Side-chain preferences of a nanobody against a GCN5 family acetyltransferase

The surface covered by this nanobody spans helices, a connecting loop and neighbouring strands of a GCN5 family acetyltransferase from Gammaproteobacteria. Every structure and outcome described here is a model's prediction, not an experimental measurement.

Target sequence: MQLVFNPASDARYAESLTLENMSAYYQSRGIEWDHQRFLESWQELDNFEICVDEERVGLVRFSYDQGETTYLRDFQLEPQFQGRGYGSKSISLIKQHARERVCSQIILRVFIENPAVQLYQAHGFSKSSENNGLMEMVCRL

Starting nanobody: QLQLVESGGGLVQAGGSMRLSCAASRNIIGIEMGWHRQAPGKQRELVAKISDGRTSYADSVKGRFTISRDNTKNTVYLQMNSLKVEDTAVYYCAAYPVNDYLGYWGQGTQVTVSS

Co-folded model of the target and the binder:
């Protein structure tokens, strides 16, 4: 089994997957999805599909403060591929990705009720701040 | 939930100034805030953004508009100087706790610049 990041070209897939996984969090908080701004962000961020043995299983999207920080802007696995250790393997590859770009840390934001918080903590991320139920987490490389 | 209420809009002559305010119902420290506008028949466009001491502006308003924040009042401001007729729009405050495509939005305030 080999997990890799391939360049993504399918913004429609990314939008659908993120909304499928995250819409309950957004709705409970009254957060609105801005489709036009999402399309603009597609051209601004570095977008990858997560693939296992040539099967697309998810999405990861980055931005960078070059030579310092990789920002993990979005990280989603398709529901049927969750709970199989692909999250852990993906985080290992995210760290490698950041090191290849000579970054010294990874920063992400996650809702405090999202079970992914535990996954990040198990992989060296720690809380740096929290506001209104949104946690910022940092992993030093 | 974060609620945003804009105020300060109205009618102003070209060349004039106006200050918009956006009051947030909760703490905005660490949250990127922005102003957008939508003129009749046009798509909503970003005007200005502010995060932790960094600001950015649309080219059409640089040098004329200033975004600022007062975290003790949970309020974001848009100072608009040298107003032009083409600045006429509904102005919306936005808060982006996650990404700038995931936000809380106010109801908007009308700004009308007369010639």
């Amino acid at each position: 089994m080999q997990l890799v990041f391939n360049p993504a070209s399918d913004a429609r897939y990314a939008e659908s997957l993120t909304l499928e996984n995250m819409s309950a969090y957004y709705q409970s908080r009254g957060i609105e999805w801005d489709h036009q701004r999402f399309l603009e962000s597609w051209q601004e961020l570095d977008n990858f599909e997560i693939c296992v043995d040539e099967e697309r299983v998810g999405l990861v999207r980055f931005s960078y403060d070059q030579g310092e920080t990789t920002y993990l802007r979005d990280f989603q696995l398709e529901p049927q591929f969750q709970g199989r250790g692909y999250g852990s393997k993906s985080i290992s590859l995210i760290k490698q990705h950041a090191r290849e770009r000579v970054c010294s840390q990874i920063i992400l934001r996650v809702f405090i009720e999202n079970p992914a918080v535990q996954l990040y903590q198990a992989h060296g991320f720690s809380k740096s701040s929290e506001n209104n139920g949104l946690m910022e987490m940092v992993c030093r490389l | 939930q974060l609620q945003l209420v804009e105020s300060g809009g109205g009618l102003v002559q070209a060349g004039g100034s106006m200050r918009l305010s956006c009051a947030a119902s909760r703490n905005i420290i660490g949250i990127e805030m922005g102003w957008h506008r939508q003129a009749p028949g046009k798509q909503r466009e970003l005007v200005a953004k502010i995060s932790d001491g960094r600001t950015s502006y649309a080219d059409s308003v640089k040098g004329r508009f200033t975004i600022s924040r007062d975290n003790t009042k949970n309020t974001v401001y848009l100072q608009m100087n040298s107003l032009k007729v083409e600045d006429t729009a509904v102005y919306y405050c936005a808060a982006y706790p996650v990404n700038d495509y995931l936000g809380y939005w106010g109801q908007g305030t009308q700004v009308t610049v007369s010639s």

Numbering is sequential along each chain, not by an antibody scheme. The binder's CDR3 loop supplies most contacts, while CDR1 reaches the target's strands. Swapped positions always belong to the binder, and the residues they touch to the target. Each variant is built from and compared with the current lead, initially the starting nanobody, and its swaps carry forward only if it takes the lead.

Variant 1 swaps R to S at position 26, which grazes N132; P to E at 97, whose backbone hydrogen-bonds to R109; and Y to V at 104, which contacts target R29, G30 and I31. What happens to predicted binding is that it falls sharply. No reliable pose emerges, possibly because valine covers less of the target loop.

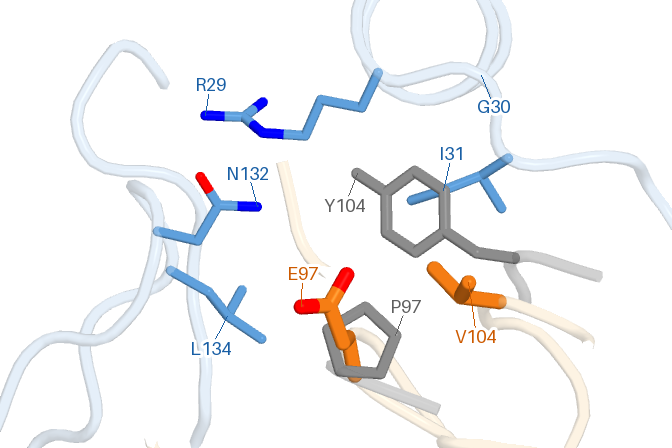
P to E at 97 and Y to V at 104, with old side chains gray, new ones orange and target R29, G30, I31, N132 and L134 blue. Each close-up shows one of several predicted models, with close polar atoms joined by dashes; the discussion ignores those that don't recur across predictions.

Variant 2 swaps N to D at position 27, backbone-bonded to N131; V to W at 98, against F111 and L134; and Y to G at 101, nestled among W33, R37, F38 and S41. This renders the binder far less potent in the model. Its placement is uncertain, but removing the extensively contacting tyrosine is a plausible cost.

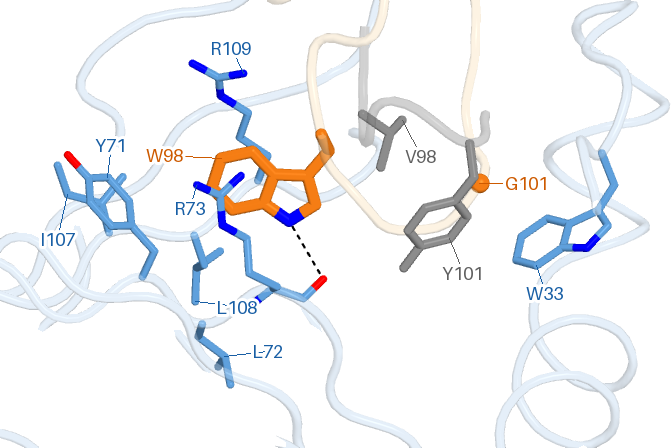
Y to G at 101 and V to W at 98, near target W33, R73 and R109.

Variant 3 swaps R to Y at position 26, which brushes N132, and V to I at 98, against F111 and L134. Checked in silico, the pair looks like an upgrade and becomes the current lead. The tyrosine rests against N132, and isoleucine retains both hydrophobic partners. Either the ring or isoleucine's extra carbon could improve the fit.

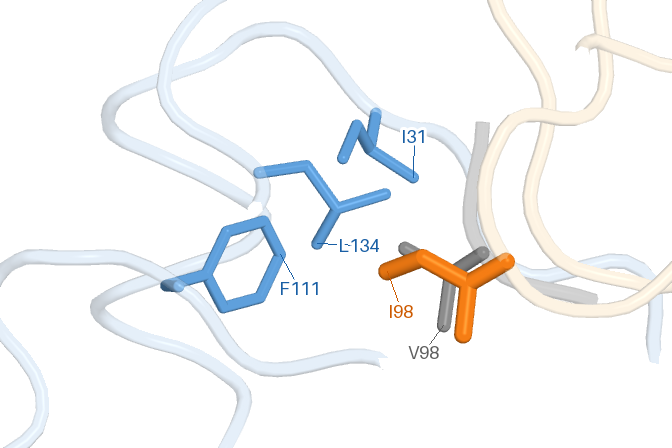
V to I at 98, near target I31, F111 and L134.

Variant 4 swaps G to A at position 30, backbone-bonded to R109; N to G at 99, hydrogen-bonded to the R73 backbone; and D to Y at 100, salt-bridged to R37. The change seems to hurt predicted binding badly. No dependable complex forms, perhaps because two polar anchors are removed together.

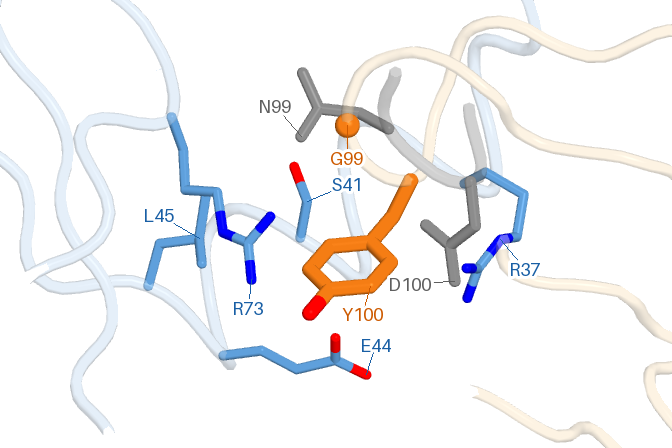
D to Y at 100 and N to G at 99, near target R37 and R73.

Variant 5 swaps Y to R at position 26, against N132; N to Y at 27, backbone-bonded to N131 and N132; and G to A at 103, paired with the backbone of target E32. As a result, computed affinity increases, and this becomes the current lead. Arginine still touches N132, and the N131 and E32 bonds persist. These contacts do not explain the gain, though alanine may stiffen CDR3.

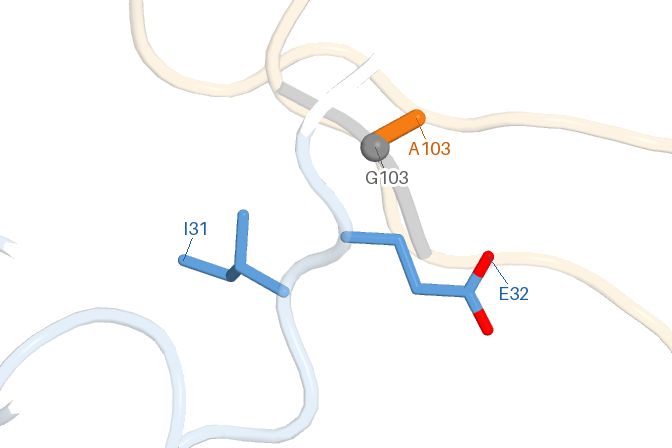
G to A at 103, near target I31 and E32.

Variant 6 swaps G to D at position 30, bonded to R109; D to Y at 100, paired with R37; and Y to F at 104, against target G30 and I31. Predicted binding goes down steeply. There is no trustworthy pose, and losing the charge opposite R37 is again a suspect.

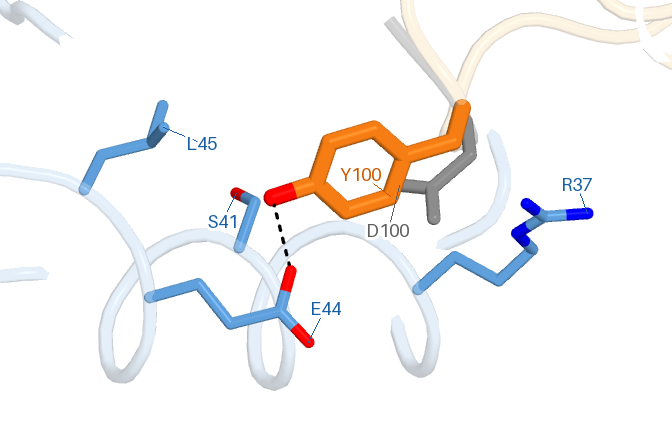
D to Y at 100, near target R37, S41 and E44.

Variant 7 swaps G to E at position 30 and P to I at 97, both backbone-bonded to R109, and A to N at 103, bonded to target E32. This renders the binder much less potent in the prediction. Its placement is unresolved; without proline's ring, CDR3 may hold its shape less well.

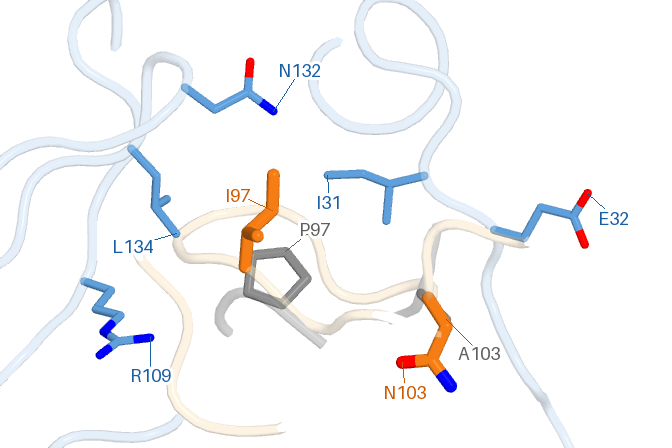
A to N at 103 and P to I at 97, overlaid on the earlier pose near target E32 and R109.

Variant 8 swaps Y to P at position 27, backbone-bonded to N131, and L to R at 102, lodged against target Y26, I31 and W33. In silico, this looks like a major downgrade, with no convincing pose. Proline may distort CDR1, and arginine would bring charge into a hydrophobic patch.

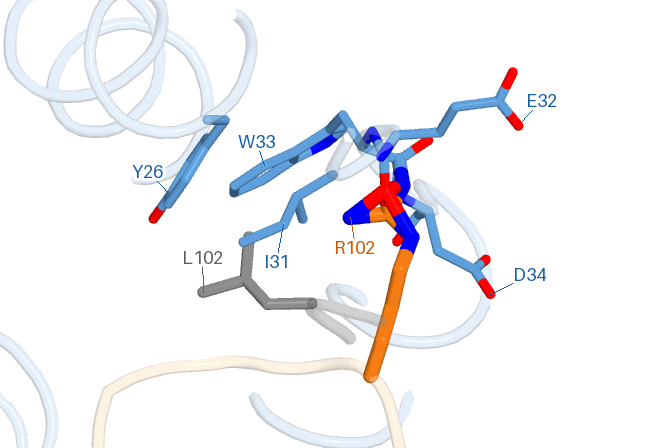
L to R at 102, near target Y26, I31 and W33.

Variant 9 swaps I to Y at position 31, which skims N131; P to Y at 97, bonded to R109; and A to N at 103, bonded to target E32. The change seems to hurt modelled binding severely. The geometry is uncertain, but larger residues might disturb the backbone bonds at both ends of CDR3.

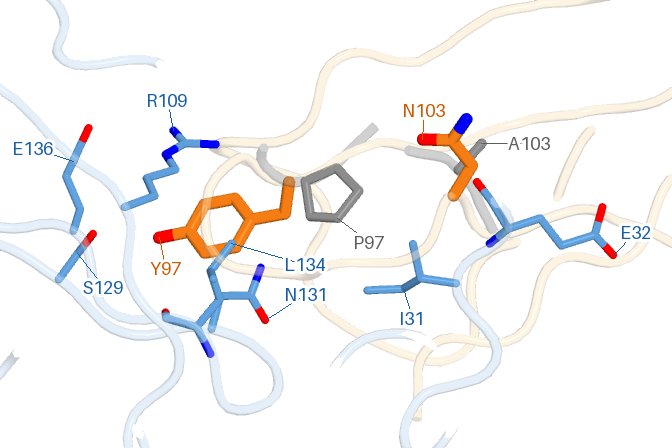
P to Y at 97 and A to N at 103, overlaid on the earlier pose near target E32, R109 and L134.

Variant 10 swaps D to E at position 100, paired with R37; L to I at 102, against target Y26, I31 and W33; and Y to R at 104, against target G30 and I31. As a result, expected affinity decreases greatly, and no pose is credible. Arginine is the most drastic substitution, although the two conservative swaps could also spoil the fit.

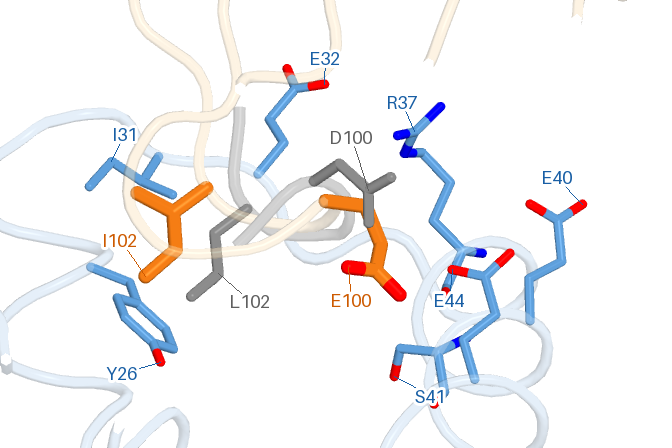
L to I at 102 and D to E at 100, near target Y26, I31 and R37.

Variant 11 swaps G to N at position 30, bonded to R109, and Y to F at 101, which lies against W33 and F38 and hydrogen-bonds to R61. What happens to computed binding is that it plunges. No reliable structure shows why, but phenylalanine lacks the hydroxyl that probably engages R61.

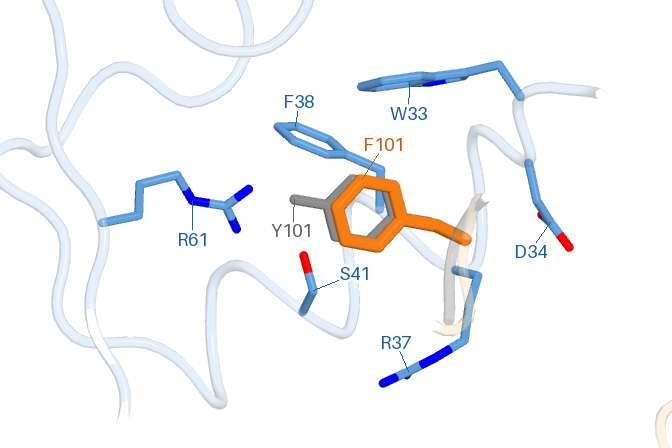
Y to F at 101, near target W33, F38 and R61.

Variant 12 swaps N to F at position 99, bonded to R73; L to G at 102, against target Y26, I31 and W33; and A to G at 103, bonded to target E32. This renders the modelled binder far less potent. Phenylalanine reaches R73, L108 and R109, but glycine at 102 only grazes the hydrophobic patch, and binder Y101 loses its packing against R37 and S41. New polar contacts to target D34 and R37 apparently cannot compensate.

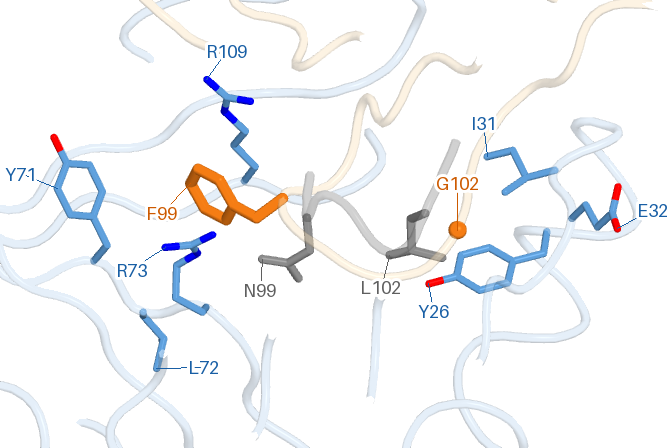
N to F at 99 and L to G at 102, near target Y26, I31, R73 and R109.

Variant 13 swaps Y to L at position 27, bonded to N131; N to E at 99, bonded to R73; and L to A at 102, in the hydrophobic patch. Checked computationally, it looks like a downgrade. Leucine's backbone bonds to N131 and N132, and glutamate forms a salt bridge with R73, but alanine reaches only target Y26. The lost hydrophobic contact may outweigh the polar gains.

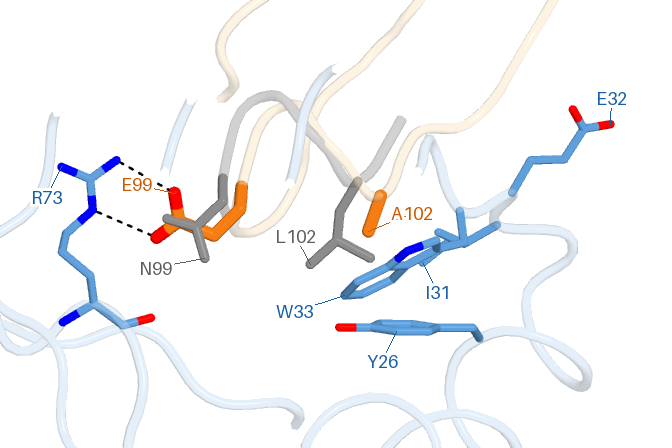
L to A at 102 and N to E at 99, near target Y26, I31, W33 and R73.

Variant 14 swaps S to N at position 56, a CDR2 site without lasting target contact; N to S at 99, bonded to R73; and A to L at 103, bonded to target E32. The change seems to hurt predicted binding greatly, leaving the pose unsettled. Serine may fall short of R73, or leucine may crowd the target loop.

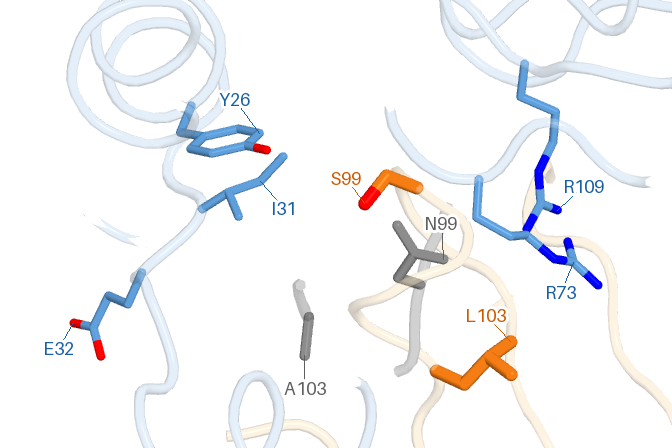
N to S at 99 and A to L at 103, near target I31, E32 and R73.

Variant 15 swaps Y to L at position 27, bonded to N131, and D to S at 100, salt-bridged to R37. As a result, computed affinity decreases sharply. Leucine scarcely reaches N131, serine holds R37 through its backbone, and the bonds from positions 30 and 99 to R109 and R73 vanish. Losing aspartate may shift both loops, even though binder E32 now pairs with target R37.

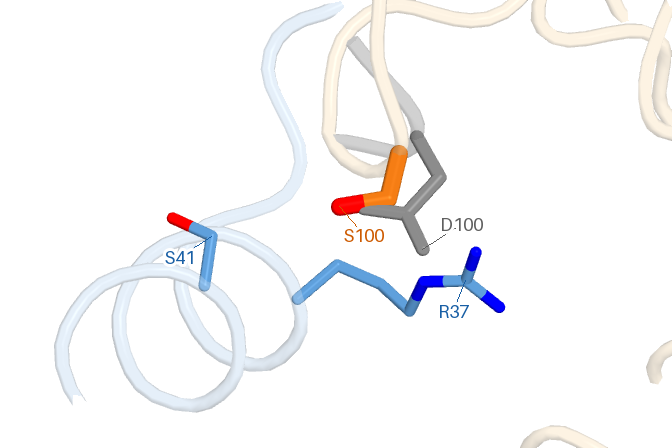
D to S at 100, near target R37 and S41.

Variant 16 swaps G to E at position 30, bonded to R109; N to Q at 99, bonded to R73; and L to M at 102, in the hydrophobic patch. Predicted binding goes far down. Without a dependable pose the cause is unclear, though glutamate may be costly to bury and glutamine too long for the R73 bond.

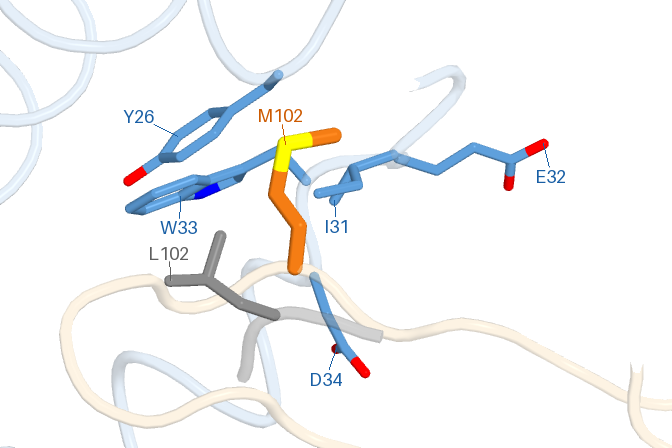
L to M at 102, near target Y26, I31 and W33.

Variant 17 swaps R to Y at position 26, against N132; G to W at 30, backbone-bonded to R109; and L to M at 102, against target Y26, I31 and W33. This renders the binder more potent in the model, making it the current lead. Tryptophan keeps the backbone bond, spreads across R109, S129, E130, N131 and L134, and hydrogen-bonds to S129. Tyrosine retains N132, methionine gives up W33, and binder I98 gains contacts with R73 and R109. The broad indole covering the strands is the likeliest contributor, although no variant isolates it.

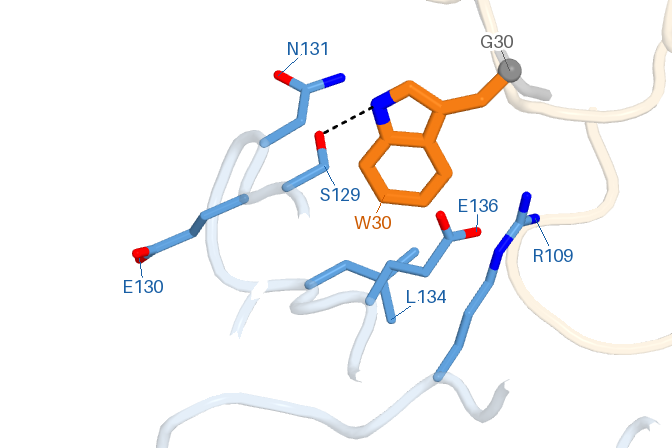
G to W at 30, near target R109, S129, E130, N131 and L134.

Variant 18 swaps K to E at position 49, near the similarly charged R37; I to D at 98, against R109, F111 and L134; and A to Q at 103, bonded to target E32. In silico, this looks like a large downgrade, with no settled pose. Burying a carboxylate against hydrophobic residues may outweigh any relief of repulsion.

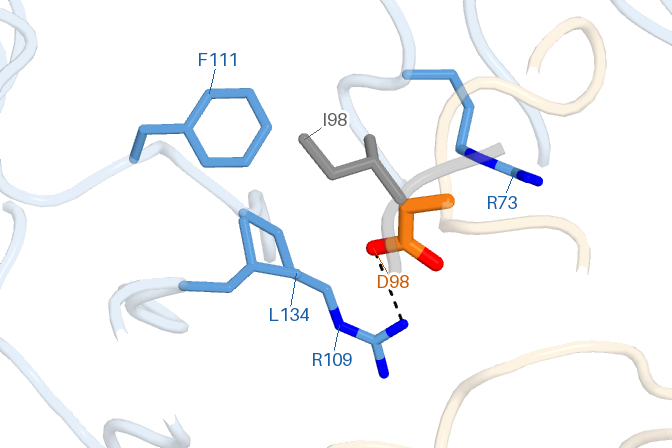
I to D at 98, near target R73, R109, F111 and L134.

The best design overall is variant 17, predicted to bind far better than the start. It carries binder Y26, Y27, W30, I98, M102 and A103.

Final sequence: QLQLVESGGGLVQAGGSMRLSCAASYYIIWIEMGWHRQAPGKQRELVAKISDGRTSYADSVKGRFTISRDNTKNTVYLQMNSLKVEDTAVYYCAAYPINDYMAYWGQGTQVTVSS

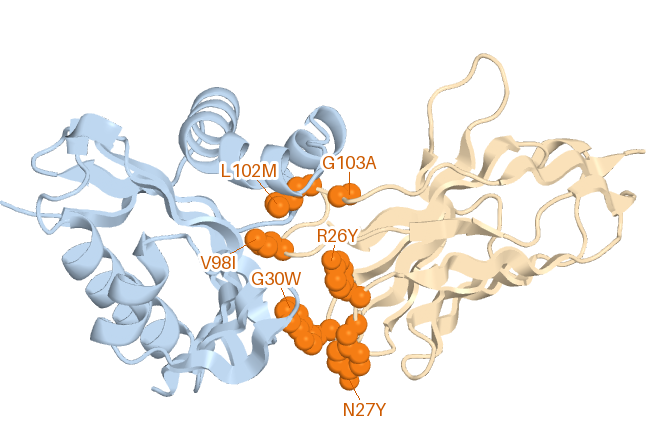
The final complex, with the target pale blue, the binder pale orange and side chains that differ from the start as orange spheres.

Because every variant combines swaps, preferences at single positions remain inferences. On the target's strands, the predictions favor broad or hydrophobic side chains: tryptophan at binder position 30 and isoleucine at 98. On the helices and loop, they favor aspartate at 100 opposite R37, tyrosine at 101 reaching R61, and leucine or methionine at 102 against target Y26 and I31. They also favor keeping binder P97, N99 and Y104, with a small alanine at 103. The swaps to avoid, on these predictions, put acidic or small polar residues at 30, charge at 98 or 102, or bulk at 103, or else remove the charge at 100 or shrink the side chains at 101 and 102.